# An antibody Fv against a heavy-metal-associated domain

The target was a heavy-metal-associated domain-containing protein from Bacteroidota. The site spanned β-strands, neighboring loops and part of a helix, and presented many charged side chains.

Target sequence: MRSVKKSATMAIAIVTFLAFTAFTNYKTETVKIQTSAVCGSCESTLKTALSKVDGIKSVSLNVDNAVLTVKYDSKQADTDKIRKAISLAGYDADDVKADPTAYENLHSCCKKDAVH

Starting Fv: VH: EVQLQESGPSLVKPSQTLSLTCSVTGDSISSYYWSWIRKFPGNKLEYMGYISQEGRTNYHPSLKSRISITRDTSKNQYYLQLNSVTTEDTATYYCASPIIQVWGAGTTVTVSS VL: DIVLTQSPATLSVTPGDSVSLSCRASQSIEAYLHWYQQKSHESPRLLIKYAKHLHSGIPSRFSGSGSGTDFTLSINSVETEDFGMYFCQQNYNKIWTFGGGTKLEIK

In silico complex, binder last:
Amino acid sequence: MRSVKKSATMAIAIVTFLAFTAFTNYKTETVKIQTSAVCGSCESTLKTALSKVDGIKSVSLNVDNAVLTVKYDSKQADTDKIRKAISLAGYDADDVKADPTAYENLHSCCKKDAVH
Amino acid sequence: EVQLQESGPSLVKPSQTLSLTCSVTGDSISSYYWSWIRKFPGNKLEYMGYISQEGRTNYHPSLKSRISITRDTSKNQYYLQLNSVTTEDTATYYCASPIIQVWGAGTTVTVSS
Amino acid sequence: DIVLTQSPATLSVTPGDSVSLSCRASQSIEAYLHWYQQKSHESPRLLIKYAKHLHSGIPSRFSGSGSGTDFTLSINSVETEDFGMYFCQQNYNKIWTFGGGTKLEIK
Repeated sequence: MRSVKKSATMAIAIVTFLAFTAFTNYKTETVKIQTSAVCGSCESTLKTALSKVDGIKSVSLNVDNAVLTVKYDSKQADTDKIRKAISLAGYDADDVKADPTAYENLHSCCKKDAVH
Repeated sequence: EVQLQESGPSLVKPSQTLSLTCSVTGDSISSYYWSWIRKFPGNKLEYMGYISQEGRTNYHPSLKSRISITRDTSKNQYYLQLNSVTTEDTATYYCASPIIQVWGAGTTVTVSS
Repeated sequence: DIVLTQSPATLSVTPGDSVSLSCRASQSIEAYLHWYQQKSHESPRLLIKYAKHLHSGIPSRFSGSGSGTDFTLSINSVETEDFGMYFCQQNYNKIWTFGGGTKLEIK
């Protein structure tokens, strides 16, 4: 906050920011994606891979059914980017198959042919 | 807890359009893949198609010319339309999300003159 | 599309018997083969995912094996609650298909 001019400039910026947030409803979306994950250590790998995608808020794997719950900012990410990131981590994501190279680099306990 | 319920006619005449509704409770239909599956007399299952979380569809090729799966996110419902039905379309129709292992109870549709 | 052929069509057994159900794919589907059970008046339920992985809550008498084109569901010591239809299902490609089913019935 500087002179009267600077105070008016700051007030305009504050109003513009508040108006922007009032017009743009920041929307956290939730998507649930079937994965080929088969063990608890798969969650760590998936969390790490998705942490590199802008807009991801949280990642949780249900090991019992292999469903990955992803909360994300829909302005920065979408379900296609999320599925691709899961694929590049070596896991199937709904109807998107795992990247073959990433799959082969998974620990053996994380592969589809692993035994419990 | 997600629950699914099919609704629609139990009798449809040949050459008409079969229209079914799946009502979803317990979560948003934008959260999962949603499917239509049917069981014929004789206990044969057919995976008819699915709609993705963002609304894209994939259909069994034998049905592609006749099938439409759509949704209404404001009603939390998704729909099956099957055009030009014949008696071979007589079946029990299920809505399902195989991902989370949730199935409707099924609705039996008979196609008959 | 990928055709799944199940055999036998019907399998008649006495409770306590051990059985194997076959599913063959018309082309390699790697491990993208899943097993479902459907009892009378019920919706299908998942037993085995990815050929070998027992789904949560499914009794350990169920097991699966195979990859590529030949797959087997095994039930060790069949119980009375196990009678019903068994289906294999593939999601190797975007055109998901079921096998024709095997009816497991009491002898």

All structures and outcomes described here were computed by structure prediction, and none has been tested experimentally. Heavy- and light-chain residues carry the prefixes H: and L:, numbered sequentially along each chain, while target residues have no prefix. Each mutant was made from, and compared with, the best design so far, called the template.

## CDR-H1 beside the target strand

The mutation H:S31F replaced a serine whose backbone hydrogen-bonded to the backbone of K32. With it, the binder was predicted to bind about as tightly as before. The backbone bond survived, the ring packed against T30 and K32, and H:I99 reached V67. The added packing apparently offered little, and the serine stayed.

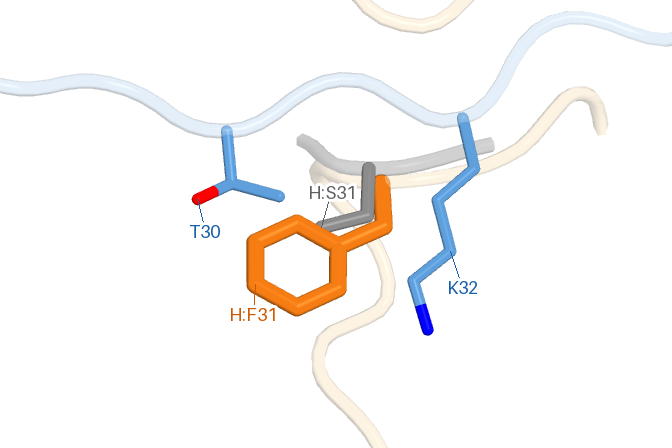
H:S31F near T30 and K32, with the old side chain in gray, the new one in orange and target residues in blue. Dashes in these pictures mark polar contacts in a single prediction; some don't hold up in repeat predictions, and the text doesn't count them.

H:Y33L removed a tyrosine that lay against D94 and D95 and hydrogen-bonded to D95. Relative to the template, it seemed to leave predicted complex formation largely unaffected. Leucine made no lasting target contact, and the salt bridge from H:D27 to K32 disappeared, while H:S31 gained a hydrogen bond to the T30 backbone and H:I99 touched V67. The tyrosine's own contacts thus looked dispensable, although the template was unchanged.

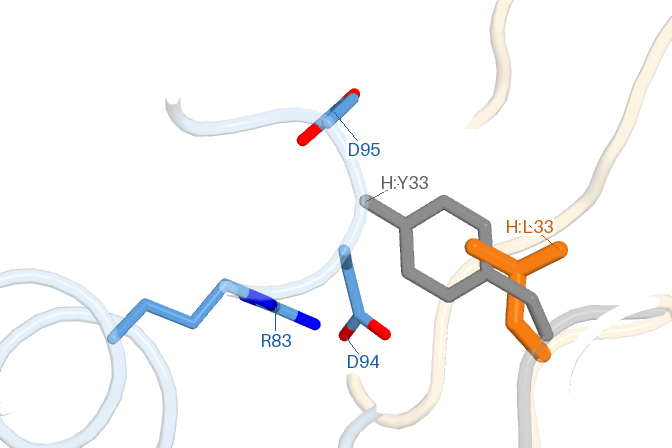
H:Y33L with R83, D94 and D95 of the target.

H:Y33G took the same tyrosine away from D94 and D95, leaving no side chain. Of the template and this mutant, the better predicted binder was the template. Glycine, like leucine, made no steady contact, but now H:Y50 lost its hydrogen bond to D95, and H:Q53 lost those to D94 and the K32 backbone. A side chain here probably helped hold these neighbors in place.

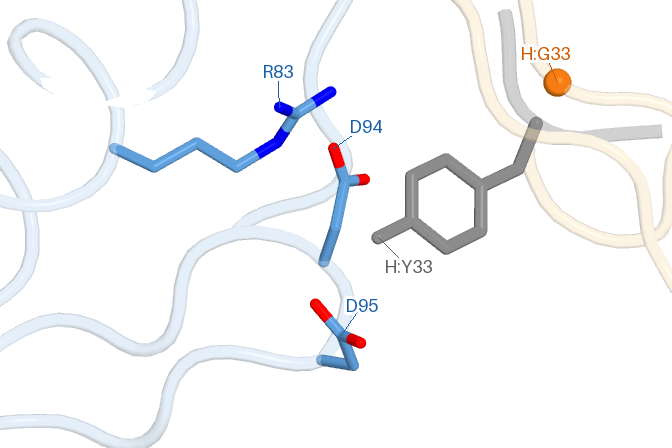
H:Y33G beside target residues R83, D94 and D95.

H:S31G stripped the side chain from the serine paired with the K32 backbone. In the model, the binder appeared to hold the target about as tightly. The backbone bond persisted, though L:K94 no longer rested on D95. Since serine, phenylalanine and glycine fared alike, this position seemed to work mainly through its main chain. The mutation was not kept.

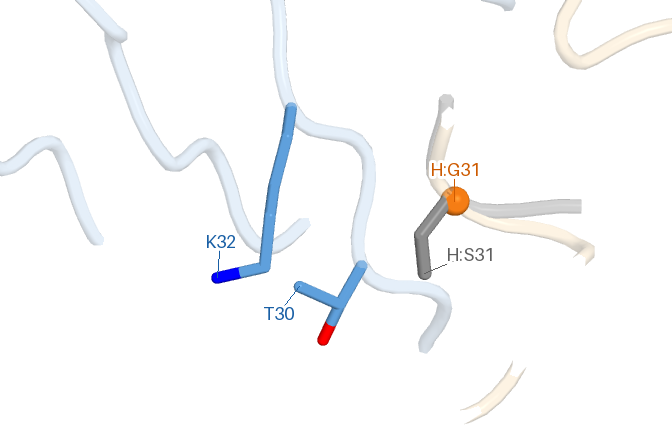
Position 31 of the heavy chain in H:S31G, alongside T30 and K32.

## CDR-L2 and CDR-H3

L:L54P altered a CDR-L2 leucine that only grazed H116. Relative to the template, it made little difference to predicted complex formation. Proline had no persistent contact, and H:I99 picked up V67. This peripheral position evidently tolerated a more constrained backbone, but the leucine was retained.

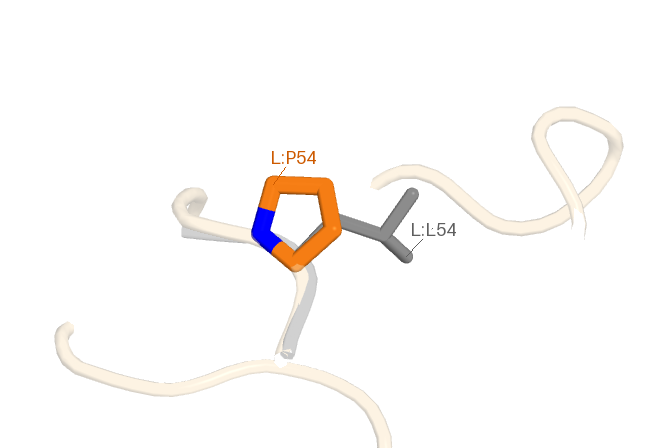
L:L54P, with no target residue near enough to be drawn.

L:Y50F deleted the hydroxyl of a tyrosine that packed on S36 and K112 and hydrogen-bonded to D92. Neither mutant nor template emerged as the better predicted binder, so the template stood. Phenylalanine preserved the packing without the hydrogen bond, suggesting that this particular hydroxyl contributed little.

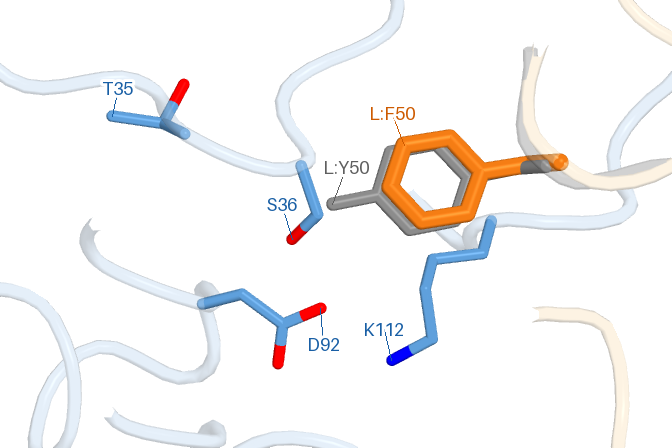
L:Y50F among T35, S36, D92 and K112.

H:I99L shifted the branch point of a CDR-H3 side chain that leaned on Q34. The binder was expected to bind about as tightly with this mutation. Leucine also packed on Q34, so in this background either isomer seemed adequate. Isoleucine remained.

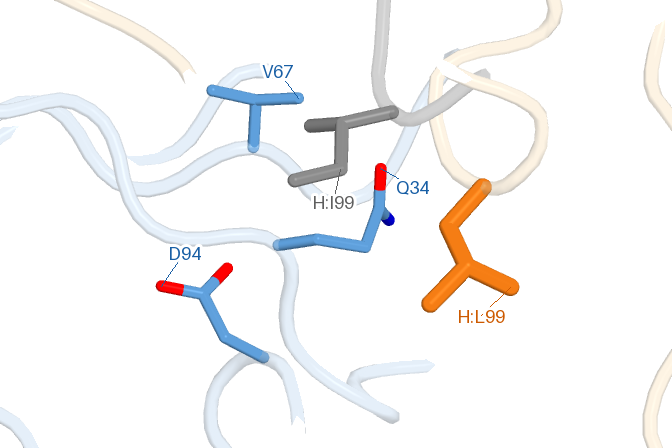
H:I99L with target residues Q34, V67 and D94.

## CDR-H1, CDR-H2 and the charged surface

H:Y33Q put an amide in place of the ring that contacted D94 and D95. Relative to the template, it was predicted to favor complex formation, and this mutant became the new template. Glutamine only brushed D94, and H:S31 gained a hydrogen bond to the T30 backbone. That bond had also appeared with leucine, so the contacts did not fully explain the gain. Glutamine may have supplied the support that glycine lacked while suiting the charged surroundings better than leucine or an aromatic ring.

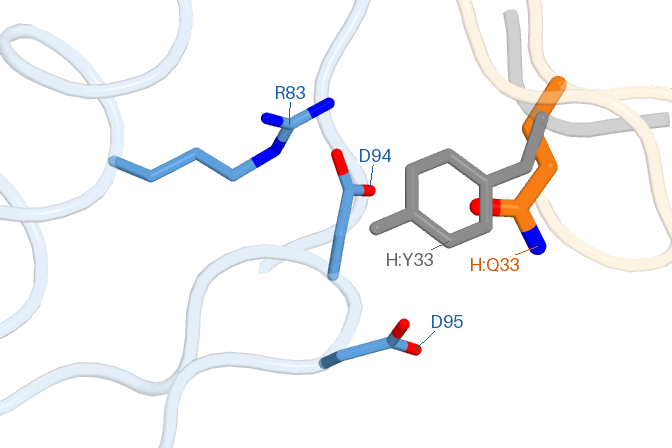
H:Y33Q shown with R83, D94 and D95.

H:Q53R changed a CDR-H2 glutamine that packed on V31 and hydrogen-bonded to R83, D94 and the K32 backbone. Of the two designs, the template was by far the better predicted binder. The mutant could not be placed on the target with confidence, so its contacts were unknown. An amide both donates and accepts hydrogen bonds, whereas arginine's side chain only donates, and its extra length and positive charge were probably ill suited to a spot beside R83.

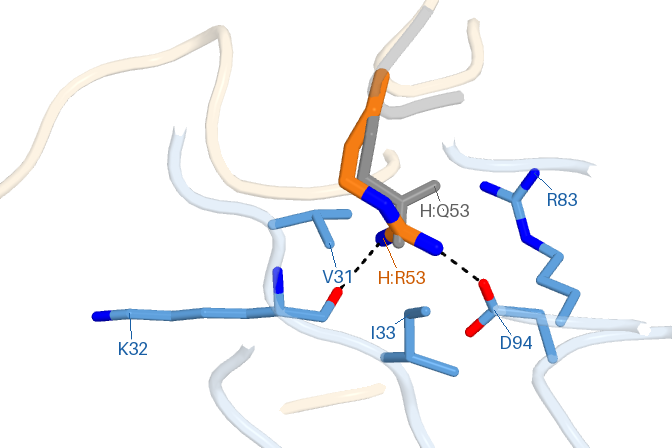
H:Q53R and target residues V31, K32, I33, R83 and D94.

H:Y50F removed the hydroxyl through which a CDR-H2 tyrosine bonded to D95. With it, predicted binding was about as tight, and the template stayed. Phenylalanine made no stable target contact. The lost bond may have been worth little because water can satisfy an exposed carboxylate.

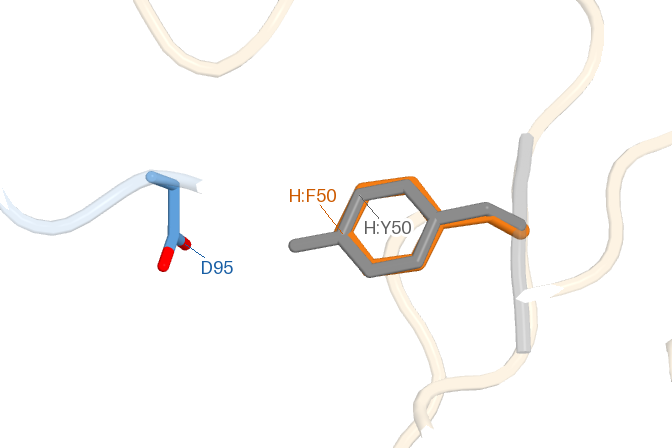
H:Y50F opposite D95.

H:E54S shortened and neutralized a glutamate that packed on T79 and formed a salt bridge with R83, while lying near the like charge of D80. Relative to the template, it seemed to disfavor the modelled complex and was set aside. Serine no longer engaged the target, although H:I100 gained contact with V67. The salt bridge and packing probably outweighed any repulsion from D80.

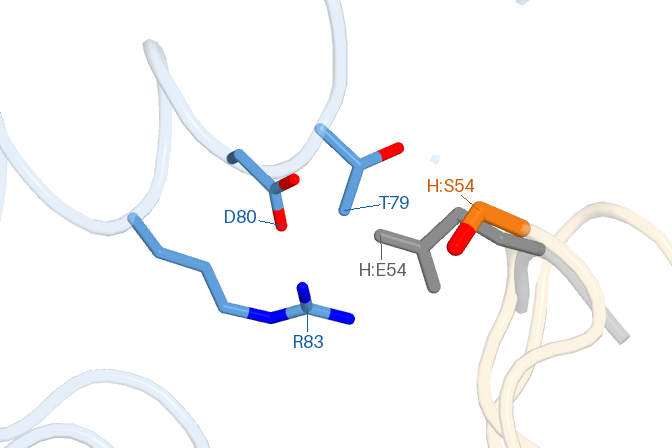
H:E54S at the helix bearing T79, D80 and R83.

H:Y32K replaced a CDR-H1 tyrosine that both packed against and hydrogen-bonded to K32. Between mutant and template, the prediction favored the template. Lysine still touched K32 but made no hydrogen bond. H:S31 also lost its bond to T30, while H:Q33 settled against D94. Setting one positive charge beside another likely compounded the loss of the tyrosine.

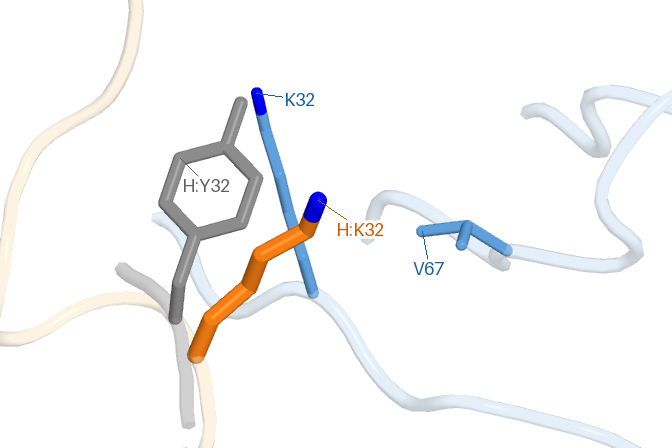
H:Y32K near target residues K32 and V67.

H:R56D reversed the charge of a CDR-H2 arginine that formed a salt bridge with D80 and sat close to R83. With this mutation, the binder was predicted to bind less tightly, so arginine was kept. Aspartate found no steady partner, and new packing of H:I100 on V67 did not compensate. It was presumably too short to exploit R83 and had the wrong charge for D80.

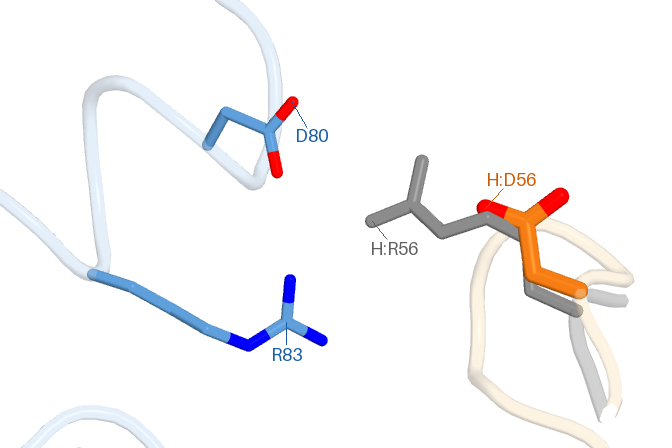
H:R56D facing D80 and R83.

## The light chain and CDR-H3 at the target loops

L:Y32F removed the hydroxyl from a CDR-L1 tyrosine that hydrogen-bonded to D92 and packed on D92, K97 and K112. Relative to the template, it strongly disfavored predicted complex formation and was dropped. The ring still touched D92 and K97, but both the hydrogen bond and the K112 contact vanished. Elsewhere, H:I99 reached V67 and L:K49 bonded to the D64 backbone. Unlike the hydroxyl of L:Y50, which shared the same partner, this one appeared to anchor its ring among the charged loops.

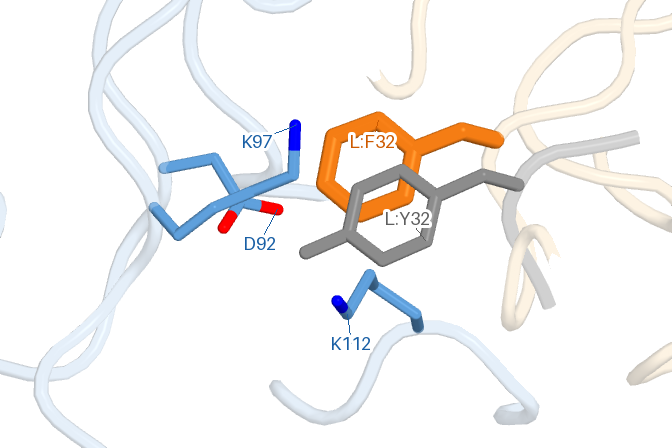
L:Y32F with D92, K97 and K112.

L:H53R lengthened a CDR-L2 residue that packed on V38, K112 and A114 and hydrogen-bonded to the K112 backbone. Of the two designs, the better predicted binder was the mutant, which became the template. Arginine hydrogen-bonded to the backbones of S36, A37 and K112 and packed on V38, K112 and D113. Its reach and multiple donors probably let it bridge two target loops, since a guanidinium group pairs well with backbone carbonyls.

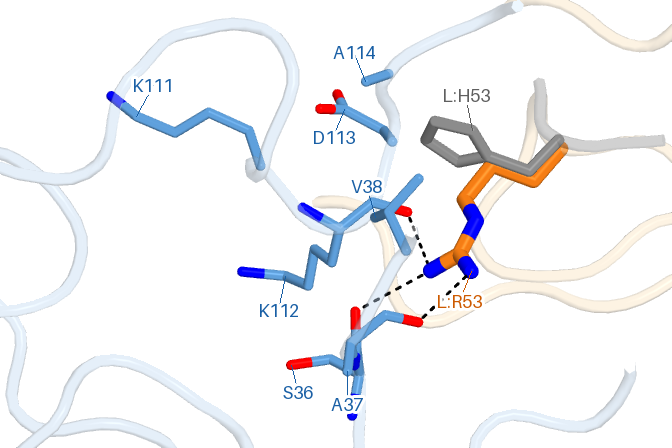
L:H53R amid S36, A37, V38 and the stretch from K111 to A114.

H:I99L was then made in the template carrying H:Y33Q+L:H53R, where the isoleucine still lay against Q34. With it, the binder appeared to bind less tightly in the model, and isoleucine was retained. Leucine kept the Q34 contact, and H:S31 and H:Q33 gained packing on K32 and D94, respectively. However, the H:S31 bond to T30 and the L:K94 contact with D95 were lost. The cause was unclear, but a swap that had been neutral earlier may have disturbed the fit of this altered interface.

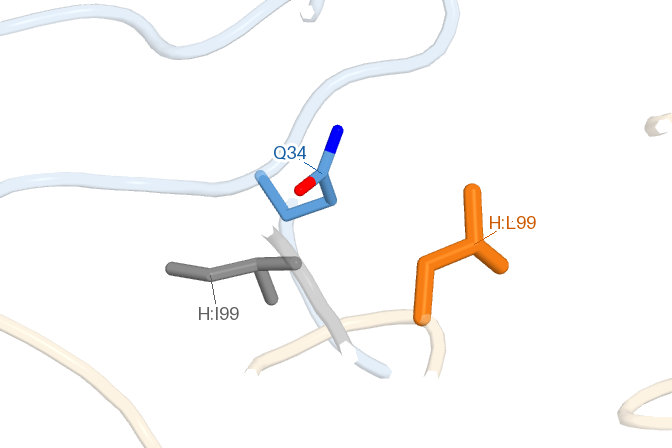
H:I99L beside Q34, with the old binder superimposed on the new pose.

## The assembled interface

The best design overall was H:Y33Q+L:H53R, predicted to bind far better than the starting Fv. Its confidently modelled interface also showed L:K52 forming a salt bridge with D113 and packing on V115.

Final Fv: VH: EVQLQESGPSLVKPSQTLSLTCSVTGDSISSYQWSWIRKFPGNKLEYMGYISQEGRTNYHPSLKSRISITRDTSKNQYYLQLNSVTTEDTATYYCASPIIQVWGAGTTVTVSS VL: DIVLTQSPATLSVTPGDSVSLSCRASQSIEAYLHWYQQKSHESPRLLIKYAKRLHSGIPSRFSGSGSGTDFTLSINSVETEDFGMYFCQQNYNKIWTFGGGTKLEIK

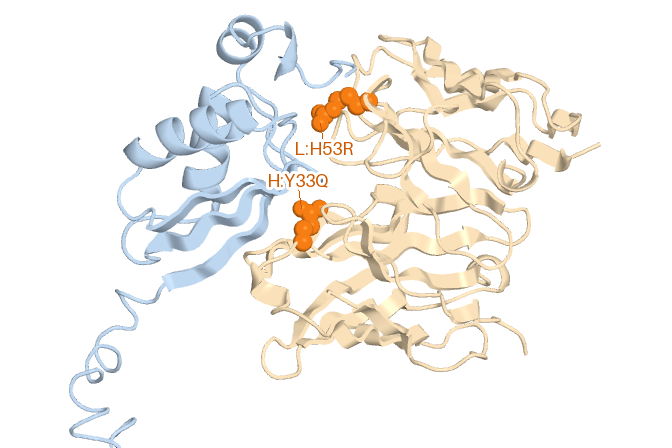
The whole final complex, with the target in pale blue, the binder in pale orange and side chains that differ from the start as orange spheres.

The predictions favored a binder that met this charged surface with well-placed polar groups. On the heavy chain, that meant a neutral amide at H:Q53 among K32, R83 and D94, an acid at H:E54 for R83, a base at H:R56 for D80, and a tyrosine at H:Y32 against K32. Glutamine was preferred at H:33, and isoleucine was the safer choice at H:99. On the light chain, they favored the hydroxyl-bearing ring of L:Y32 at D92 and a long hydrogen-bond donor, arginine, at L:53.

H:31, L:54 and the hydroxyls of H:Y50 and L:Y50 tolerated the changes tried. The predictions argued against glycine at H:33, positive side chains at H:32 or H:53, breaking the salt bridges to the target helix, and removing the hydroxyl of L:Y32.